The target is an LLM class flavin-dependent oxidoreductase from Actinomycetota.

Target sequence: MSHDGEFYSYADVGVAPQPVGDLPIWVGGSGRPAWRRTGRYGDGFIPMGNPKEQYAEIIDTVGGAAADAGRADASFDLGYMPGWAYLLGEVPEGVAAMVGGVEALAADIREAREVGANTFHLKFRARDLPEYLEQLDAFAEAVVPLVDG

Starting minibinder: MPRILFIEVVFRLPEKGKPPIFEVVIMARNEDGNLYKATGRYTDDDDDDDDDMEIVDAEALDDDDDDDSESVLEWLIDILLQILSRWRRRFR

In silico complex, binder last:
Amino acid sequence: MSHDGEFYSYADVGVAPQPVGDLPIWVGGSGRPAWRRTGRYGDGFIPMGNPKEQYAEIIDTVGGAAADAGRADASFDLGYMPGWAYLLGEVPEGVAAMVGGVEALAADIREAREVGANTFHLKFRARDLPEYLEQLDAFAEAVVPLVDG
Amino acid sequence: MPRILFIEVVFRLPEKGKPPIFEVVIMARNEDGNLYKATGRYTDDDDDDDDDMEIVDAEALDDDDDDDSESVLEWLIDILLQILSRWRRRFR
Repeated sequence: MSHDGEFYSYADVGVAPQPVGDLPIWVGGSGRPAWRRTGRYGDGFIPMGNPKEQYAEIIDTVGGAAADAGRADASFDLGYMPGWAYLLGEVPEGVAAMVGGVEALAADIREAREVGANTFHLKFRARDLPEYLEQLDAFAEAVVPLVDG
Repeated sequence: MPRILFIEVVFRLPEKGKPPIFEVVIMARNEDGNLYKATGRYTDDDDDDDDDMEIVDAEALDDDDDDDSESVLEWLIDILLQILSRWRRRFR
């Protein structure tokens, strides 16, 4: 099964609504066909599991596909999805691909920025709504200053 | 009693000279299994008015539930406003 499927990864979750007339098209996936579709038809790409060391190749491929499609002057947004995060202490055992703590999440985001990402899709583990609110507070109070500075 | 499936934050760092954009997406499910989605946005653009917070959309994703949808969507909007208000106090 290819992870180049743009329609089921973006129609439902990763598209951020825009308030006025400009509806960006985000493509999701992991393989070169998704990268090329981004250049030909899209406005942004969200890698679905690619390591950060591939991001330069992704950017080059998107740009090449855009040029081939007569869109050489187009610019593209590049997304990044950290593993689910937990900012309020010890990360639960057995949960794969997790980011624990404010400094770890901030570092992960900064590393993704260094390779070209500018849009971050963050999910947090929480047992209930109050804990969700504490996670979102910690993100705003502690993570944002470490990555927006 | 509806329940939250997840809350996602989309955090965008736009080009130089523009403030960060934050969006919050909540997905929830009611007792009958119907899905609901609501999205809020916060932009710290230093305007004097109070429109830095916005409910972008709120919708039932299934067509089957007429009577409960309004109350679930109101509940999601209240949660979004709580989140966005806490962020406004932080970012002010």

Every structure and change in binding here comes from computation, not laboratory measurement.

## Mutant 1

The binder bearing E23D is predicted to engage the target more tightly than the starting design does. E23, on the binder's second strand, only grazes target P17, and the shorter aspartate makes no lasting contact. Binder F11 newly reaches target L122, so any benefit is probably indirect. This mutant becomes the incumbent.

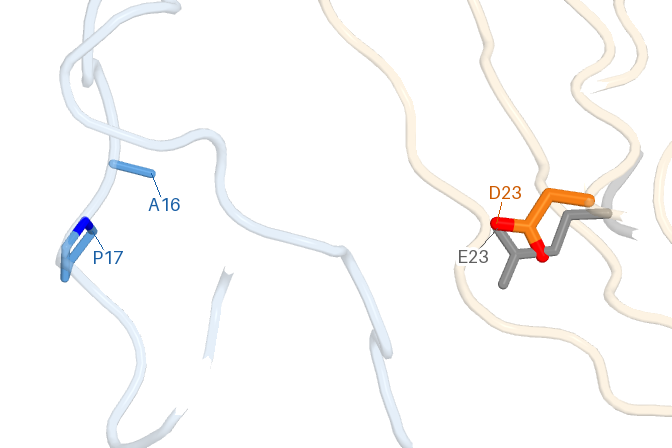
E23D beside target A16 and P17, with the old side chain gray, the new one orange and target residues blue. Throughout, dashed lines are the polar contacts of just the one model drawn; the discussion ignores those that don't recur across predictions.

## Mutant 2

With V9Y, V10A, I79S and R90N, the modelled binder holds the target far less firmly. On the first strand, Y9 keeps the backbone hydrogen bond to target L122 but trades target F139 for L122, F124 and L136, while A10 still meets target H121. On the helix, S79 nearly lets go of target L129, and N90 swaps a salt bridge with target E141 for a hydrogen bond to D137. The binder repositions, and no single replacement can be blamed.

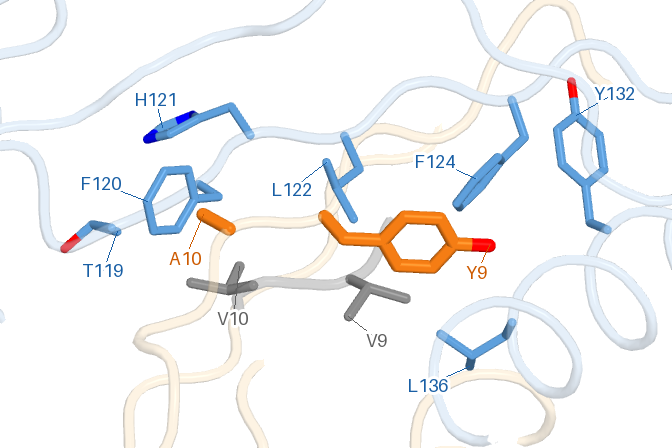
V9Y and V10A with target T119 to L122, F124, Y132 and L136.

## Mutant 3

Next is V9G alone, whose predicted binding is far weaker than the incumbent's. Glycine keeps the backbone bond to target L122 but has nothing to set against F139. The binder moves, and its I7 loses target L136. Strand pairing apparently needs hydrophobic support here.

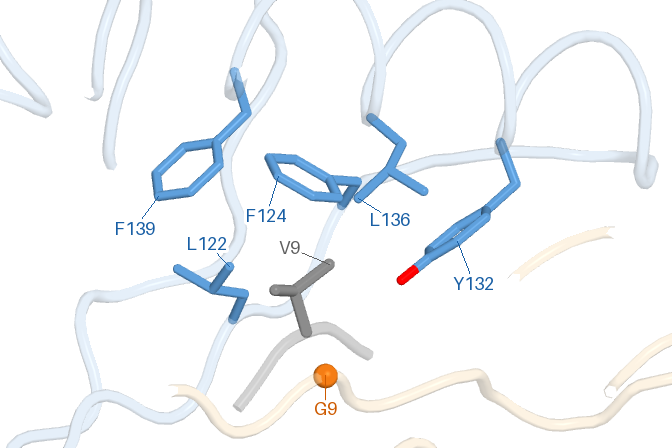
V9G with target L122, F124, Y132, L136 and F139.

## Mutant 4

Introducing V9A, V10T, L13V and W87F sharply lowers predicted affinity. A9 loses target F139, though T10 stays against target H121. In the loop after the strand, V13 gives up target D148 and the backbone bond to N118. On the helix, W87 lay against target L136, F139 and A140 and hydrogen-bonded to the L136 backbone; phenylalanine lacks that donor and keeps no stable contact.

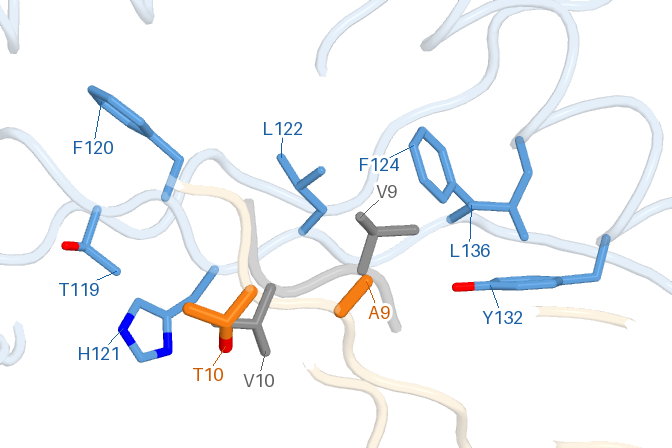
V9A and V10T with target T119 to L122, F124, Y132 and L136.

## Mutant 5

The binder bearing only V9A is expected to engage the target less tightly than the incumbent does, though the loss is milder than with glycine. Again the bond to target L122 survives, the F139 contact goes and the binder shifts. A methyl group seems to supply only part of the hydrophobic bulk valine provides.

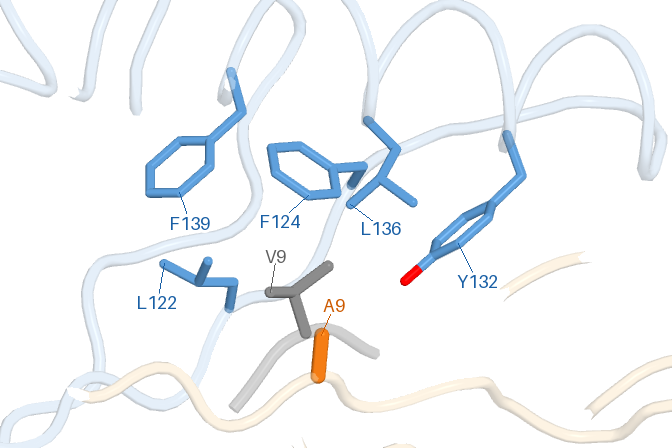
V9A with target L122, F124, Y132, L136 and F139.

## Mutant 6

With K37R, the binder is predicted to hold the target about as firmly. This third-strand position keeps its positive charge, and neither side chain makes lasting contact with the target. The incumbent stays.

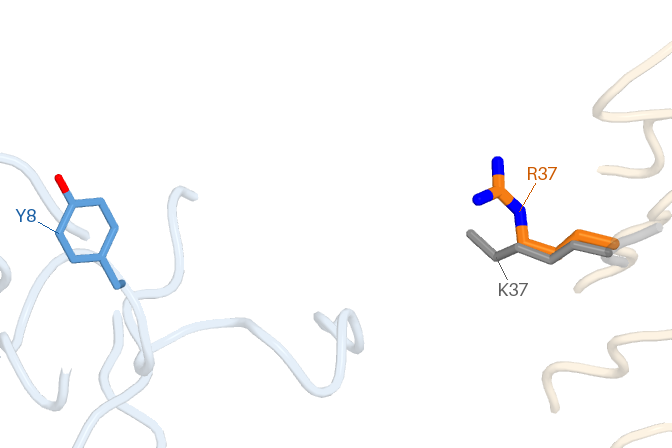
K37R with target Y8.

## Mutant 7

For F6V, R12S, L13I and V56A together, computed binding is weaker than the incumbent's. V6 preserves the contacts with target W84 and K123, and fourth-strand A56 merely brushes target F7. S12 loosens from target T119, I13 loses target D148, and binder F11 leaves target L122. Thinner packing around the first strand's end may be the cost.

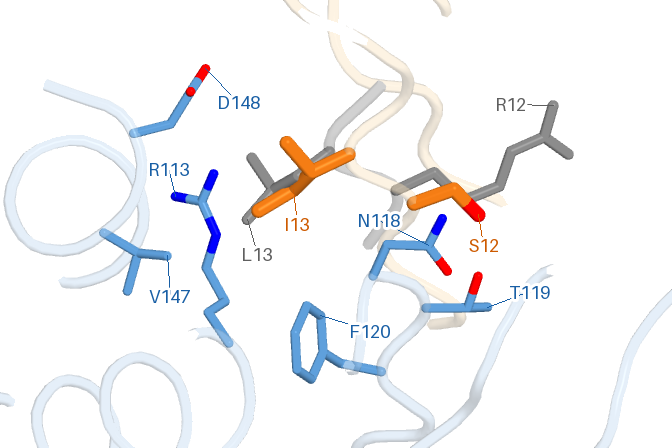
L13I and R12S with target R113, N118, T119, F120, V147 and D148.

## Mutant 8

Introducing E8N, K37R, R86H and F91W greatly lowers predicted affinity. First-strand E8 hydrogen-bonded to target H121 and lay along K123; the shorter, neutral asparagine hardly reaches either. On the helix, H86 reduces a salt bridge with target D137 to a hydrogen bond, and W91 loses phenylalanine's contacts with target A140 and V144. R37 remains uninvolved, and the binder settles differently.

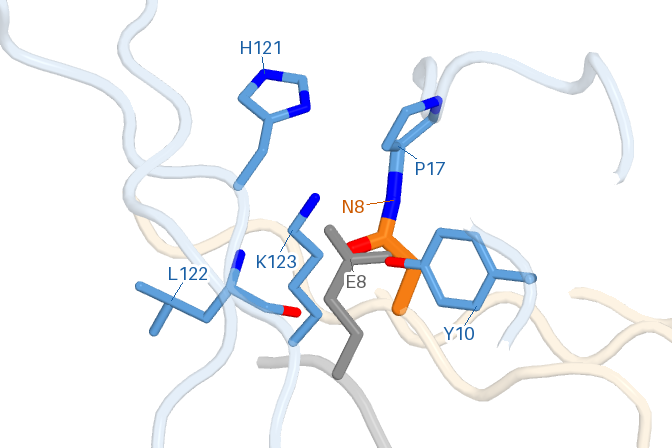
E8N with target Y10, P17, H121, L122 and K123.

## Mutant 9

The binder bearing F11I, K37F, R86E and R90K is predicted to engage the target far less tightly. The F11 ring fills a hydrophobic patch of target F120, L122, F139, V144 and V147; isoleucine's side chain reaches only L122 and F139. E86 puts a negative charge beside target D137, which K90's salt bridges to D137 and E141 apparently cannot offset. F37 makes no lasting contact. Lost packing and repulsion are both plausible causes.

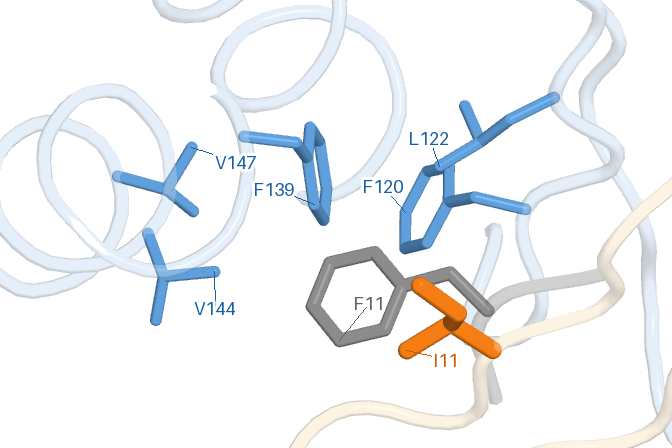
F11I with target F120, L122, F139, V144 and V147.

## Mutant 10

With I4T, the modelled binder holds the target less firmly. I4, early in the first strand, rests against target Y132, and the smaller, polar threonine loses that contact. Binder I7 also leaves target L136, suggesting that I4 steadies this end of the strand.

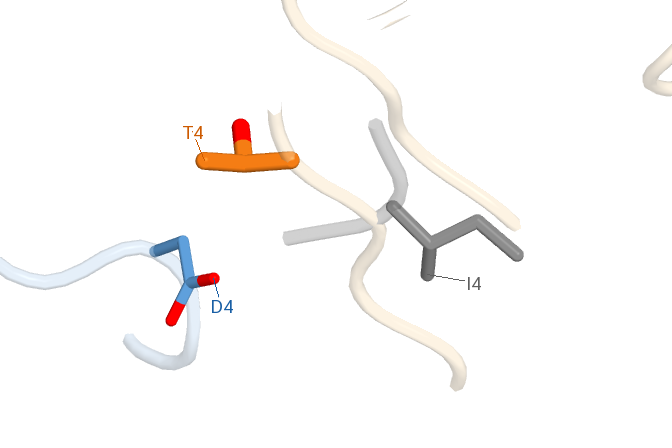
I4T near target D4, with the old binder laid onto the new pose.

## Mutant 11

For P20N, predicted binding is far weaker than the incumbent's. This second-strand proline only skims target D148, and asparagine makes no stable contact. The binder shifts, its V9 losing target F139 and its L13 losing target D148. The local contacts do not explain so large an effect.

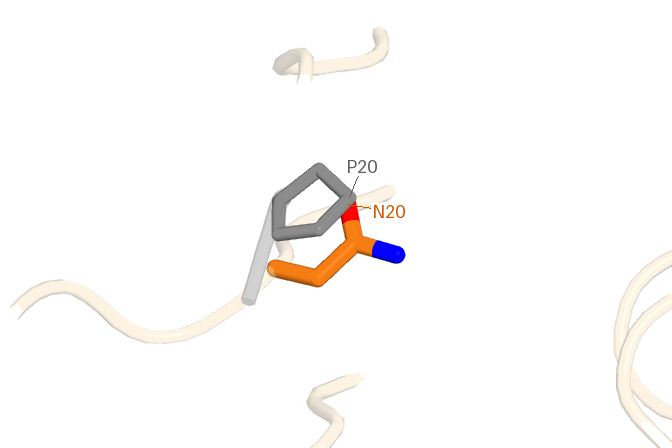
P20N, with the old binder laid onto the new pose and no target residue close enough to draw.

## Mutant 12

Introducing Q82Y, I83A, R86H and W87L, all on the helix, lowers predicted affinity. Y82 gains packing against target L133, but A83 largely withdraws from target L133 and L136. H86 again exchanges the target D137 salt bridge for a hydrogen bond, and L87 retains only its packing with target L136. The smaller side chains probably leave the opposing helix poorly covered.

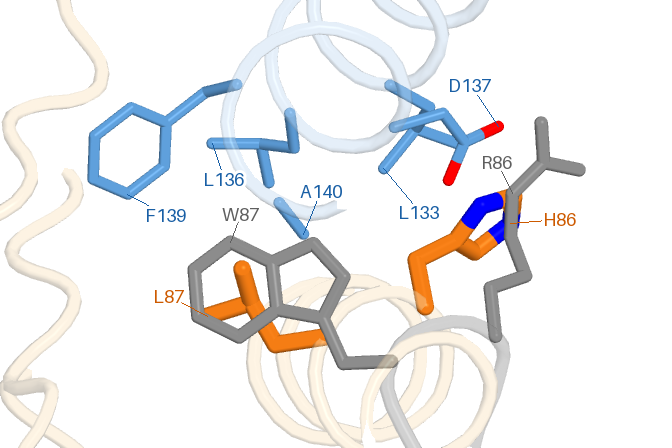
W87L and R86H with target L133, L136, D137, F139 and A140.

## Mutant 13

The binder bearing L13F, F22W, R90S and F91Q is expected to engage the target far less tightly. F13 reaches target V147 but forfeits the backbone bond to N118. Second-strand W22 keeps target F139 but loses V144, while polar Q91 leaves target A140 and V144. S90 cannot form the salt bridge to target E141. The binder repositions, and the individual costs cannot be separated.

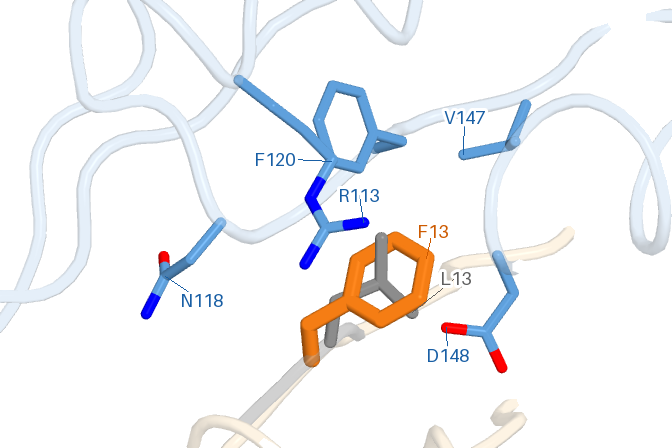
L13F with target R113, N118, F120, V147 and D148.

## Mutant 14

With V10I, F11Y, P20R and R90H, the binder is predicted to hold the target more firmly. Y11 keeps phenylalanine's hydrophobic contacts and adds a hydrogen bond to target D148, with which R20 now forms a salt bridge. I10 stays against target H121, and H90 hydrogen-bonds to target E141 in place of the salt bridge. Engaging D148 without sacrificing packing is a plausible explanation, though no replacement is tested alone. All four pass into the new incumbent.

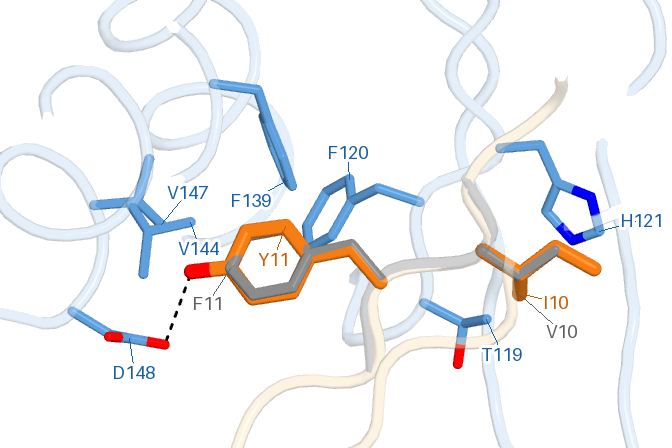
F11Y and V10I with target T119, F120, H121, F139, V144, V147 and D148.

## Mutant 15

For S85R, computed binding is on par with the incumbent's. Neither residue at this helix position makes lasting contact with the target, so the added charge appears to find no partner. The replacement is not kept.

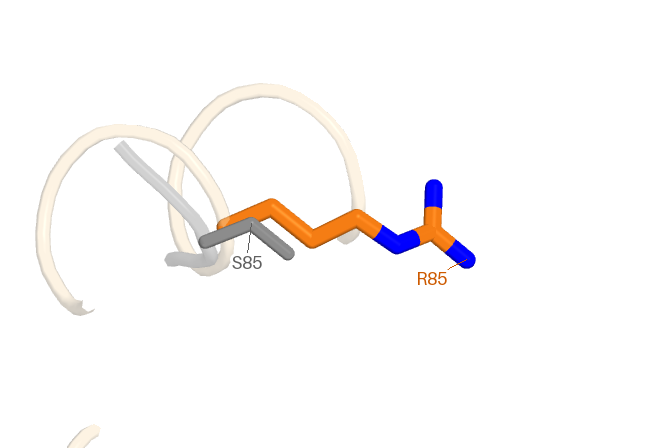
S85R, with no target residue close enough to draw.

## Mutant 16

Introducing R12Y, K18Y, K37V and I83N lowers predicted affinity. Y12 still meets target T119, loop residue 18 loses its fleeting contact with target D77, and V37 stays uninvolved. N83 brings a polar amide to target L136 and loses L133, probably a poor match for these leucines. The binder shifts, its I4 and I7 leaving target Y132 and L136, respectively.

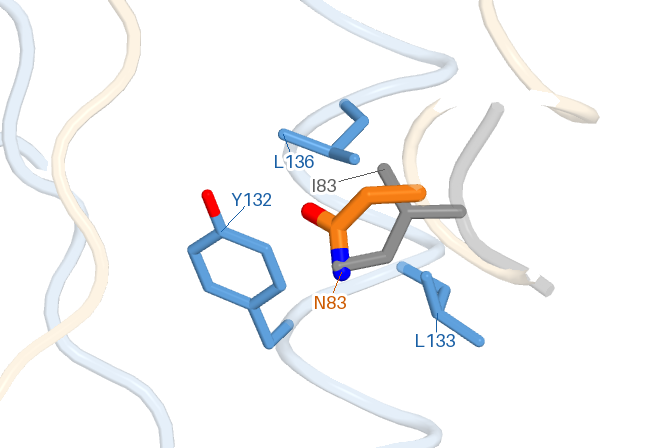
I83N with target Y132, L133 and L136, the old binder laid onto the new pose.

## Mutant 17

The binder bearing I4F is predicted to engage the target far less tightly. The ring keeps target Y132 and adds D128 and L129, yet binder F6, V9 and Y11 lose target K123, F139 and F120, respectively. The extra bulk may disturb packing further along the strand.

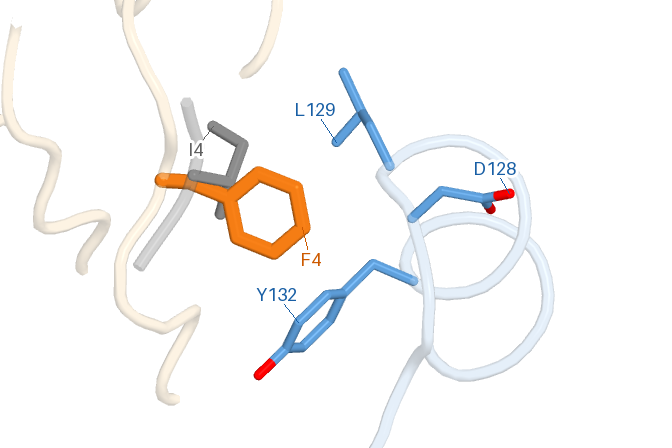
I4F with target D128, L129 and Y132.

## What the target wants

The best predicted design is mutant 14, carrying E23D, V10I, F11Y, P20R and R90H.

Final sequence: MPRILFIEVIYRLPEKGKPRIFDVVIMARNEDGNLYKATGRYTDDDDDDDDDMEIVDAEALDDDDDDDSESVLEWLIDILLQILSRWRRHFR

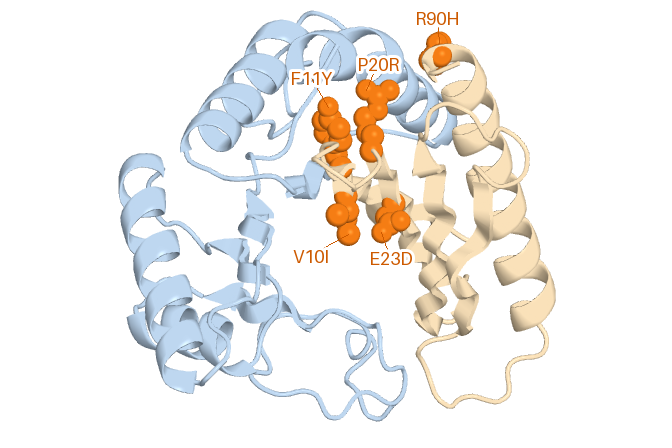
The final complex, with the target pale blue, the binder pale orange and side chains that differ from the start as orange spheres.

The predictions favor a binder whose first strand and following loop pair with the target backbone at L122, F120 and N118, backed by closely fitted hydrophobic side chains. Single replacements support isoleucine at binder position 4, against target Y132, and valine at 9, against target F139. Avoid shrinking either, or putting phenylalanine at 4 or asparagine at 20.

Combined replacements give less certain guidance. On the binder, they favor glutamate at 8 for target H121 and K123, an aromatic ring at 11, leucine at 13, and Y11 and R20 as partners for target D148. Hydrophobic F22, I79, I83, W87 and F91 cover the target's helical face from L129 to V144. Target D137 and E141 appear to suit positive or hydrogen-bonding partners at binder positions 86 and 90, so avoid an acid at 86. Outside the interface, the predictions prefer aspartate at binder position 23 and are indifferent to arginine at 37 or 85.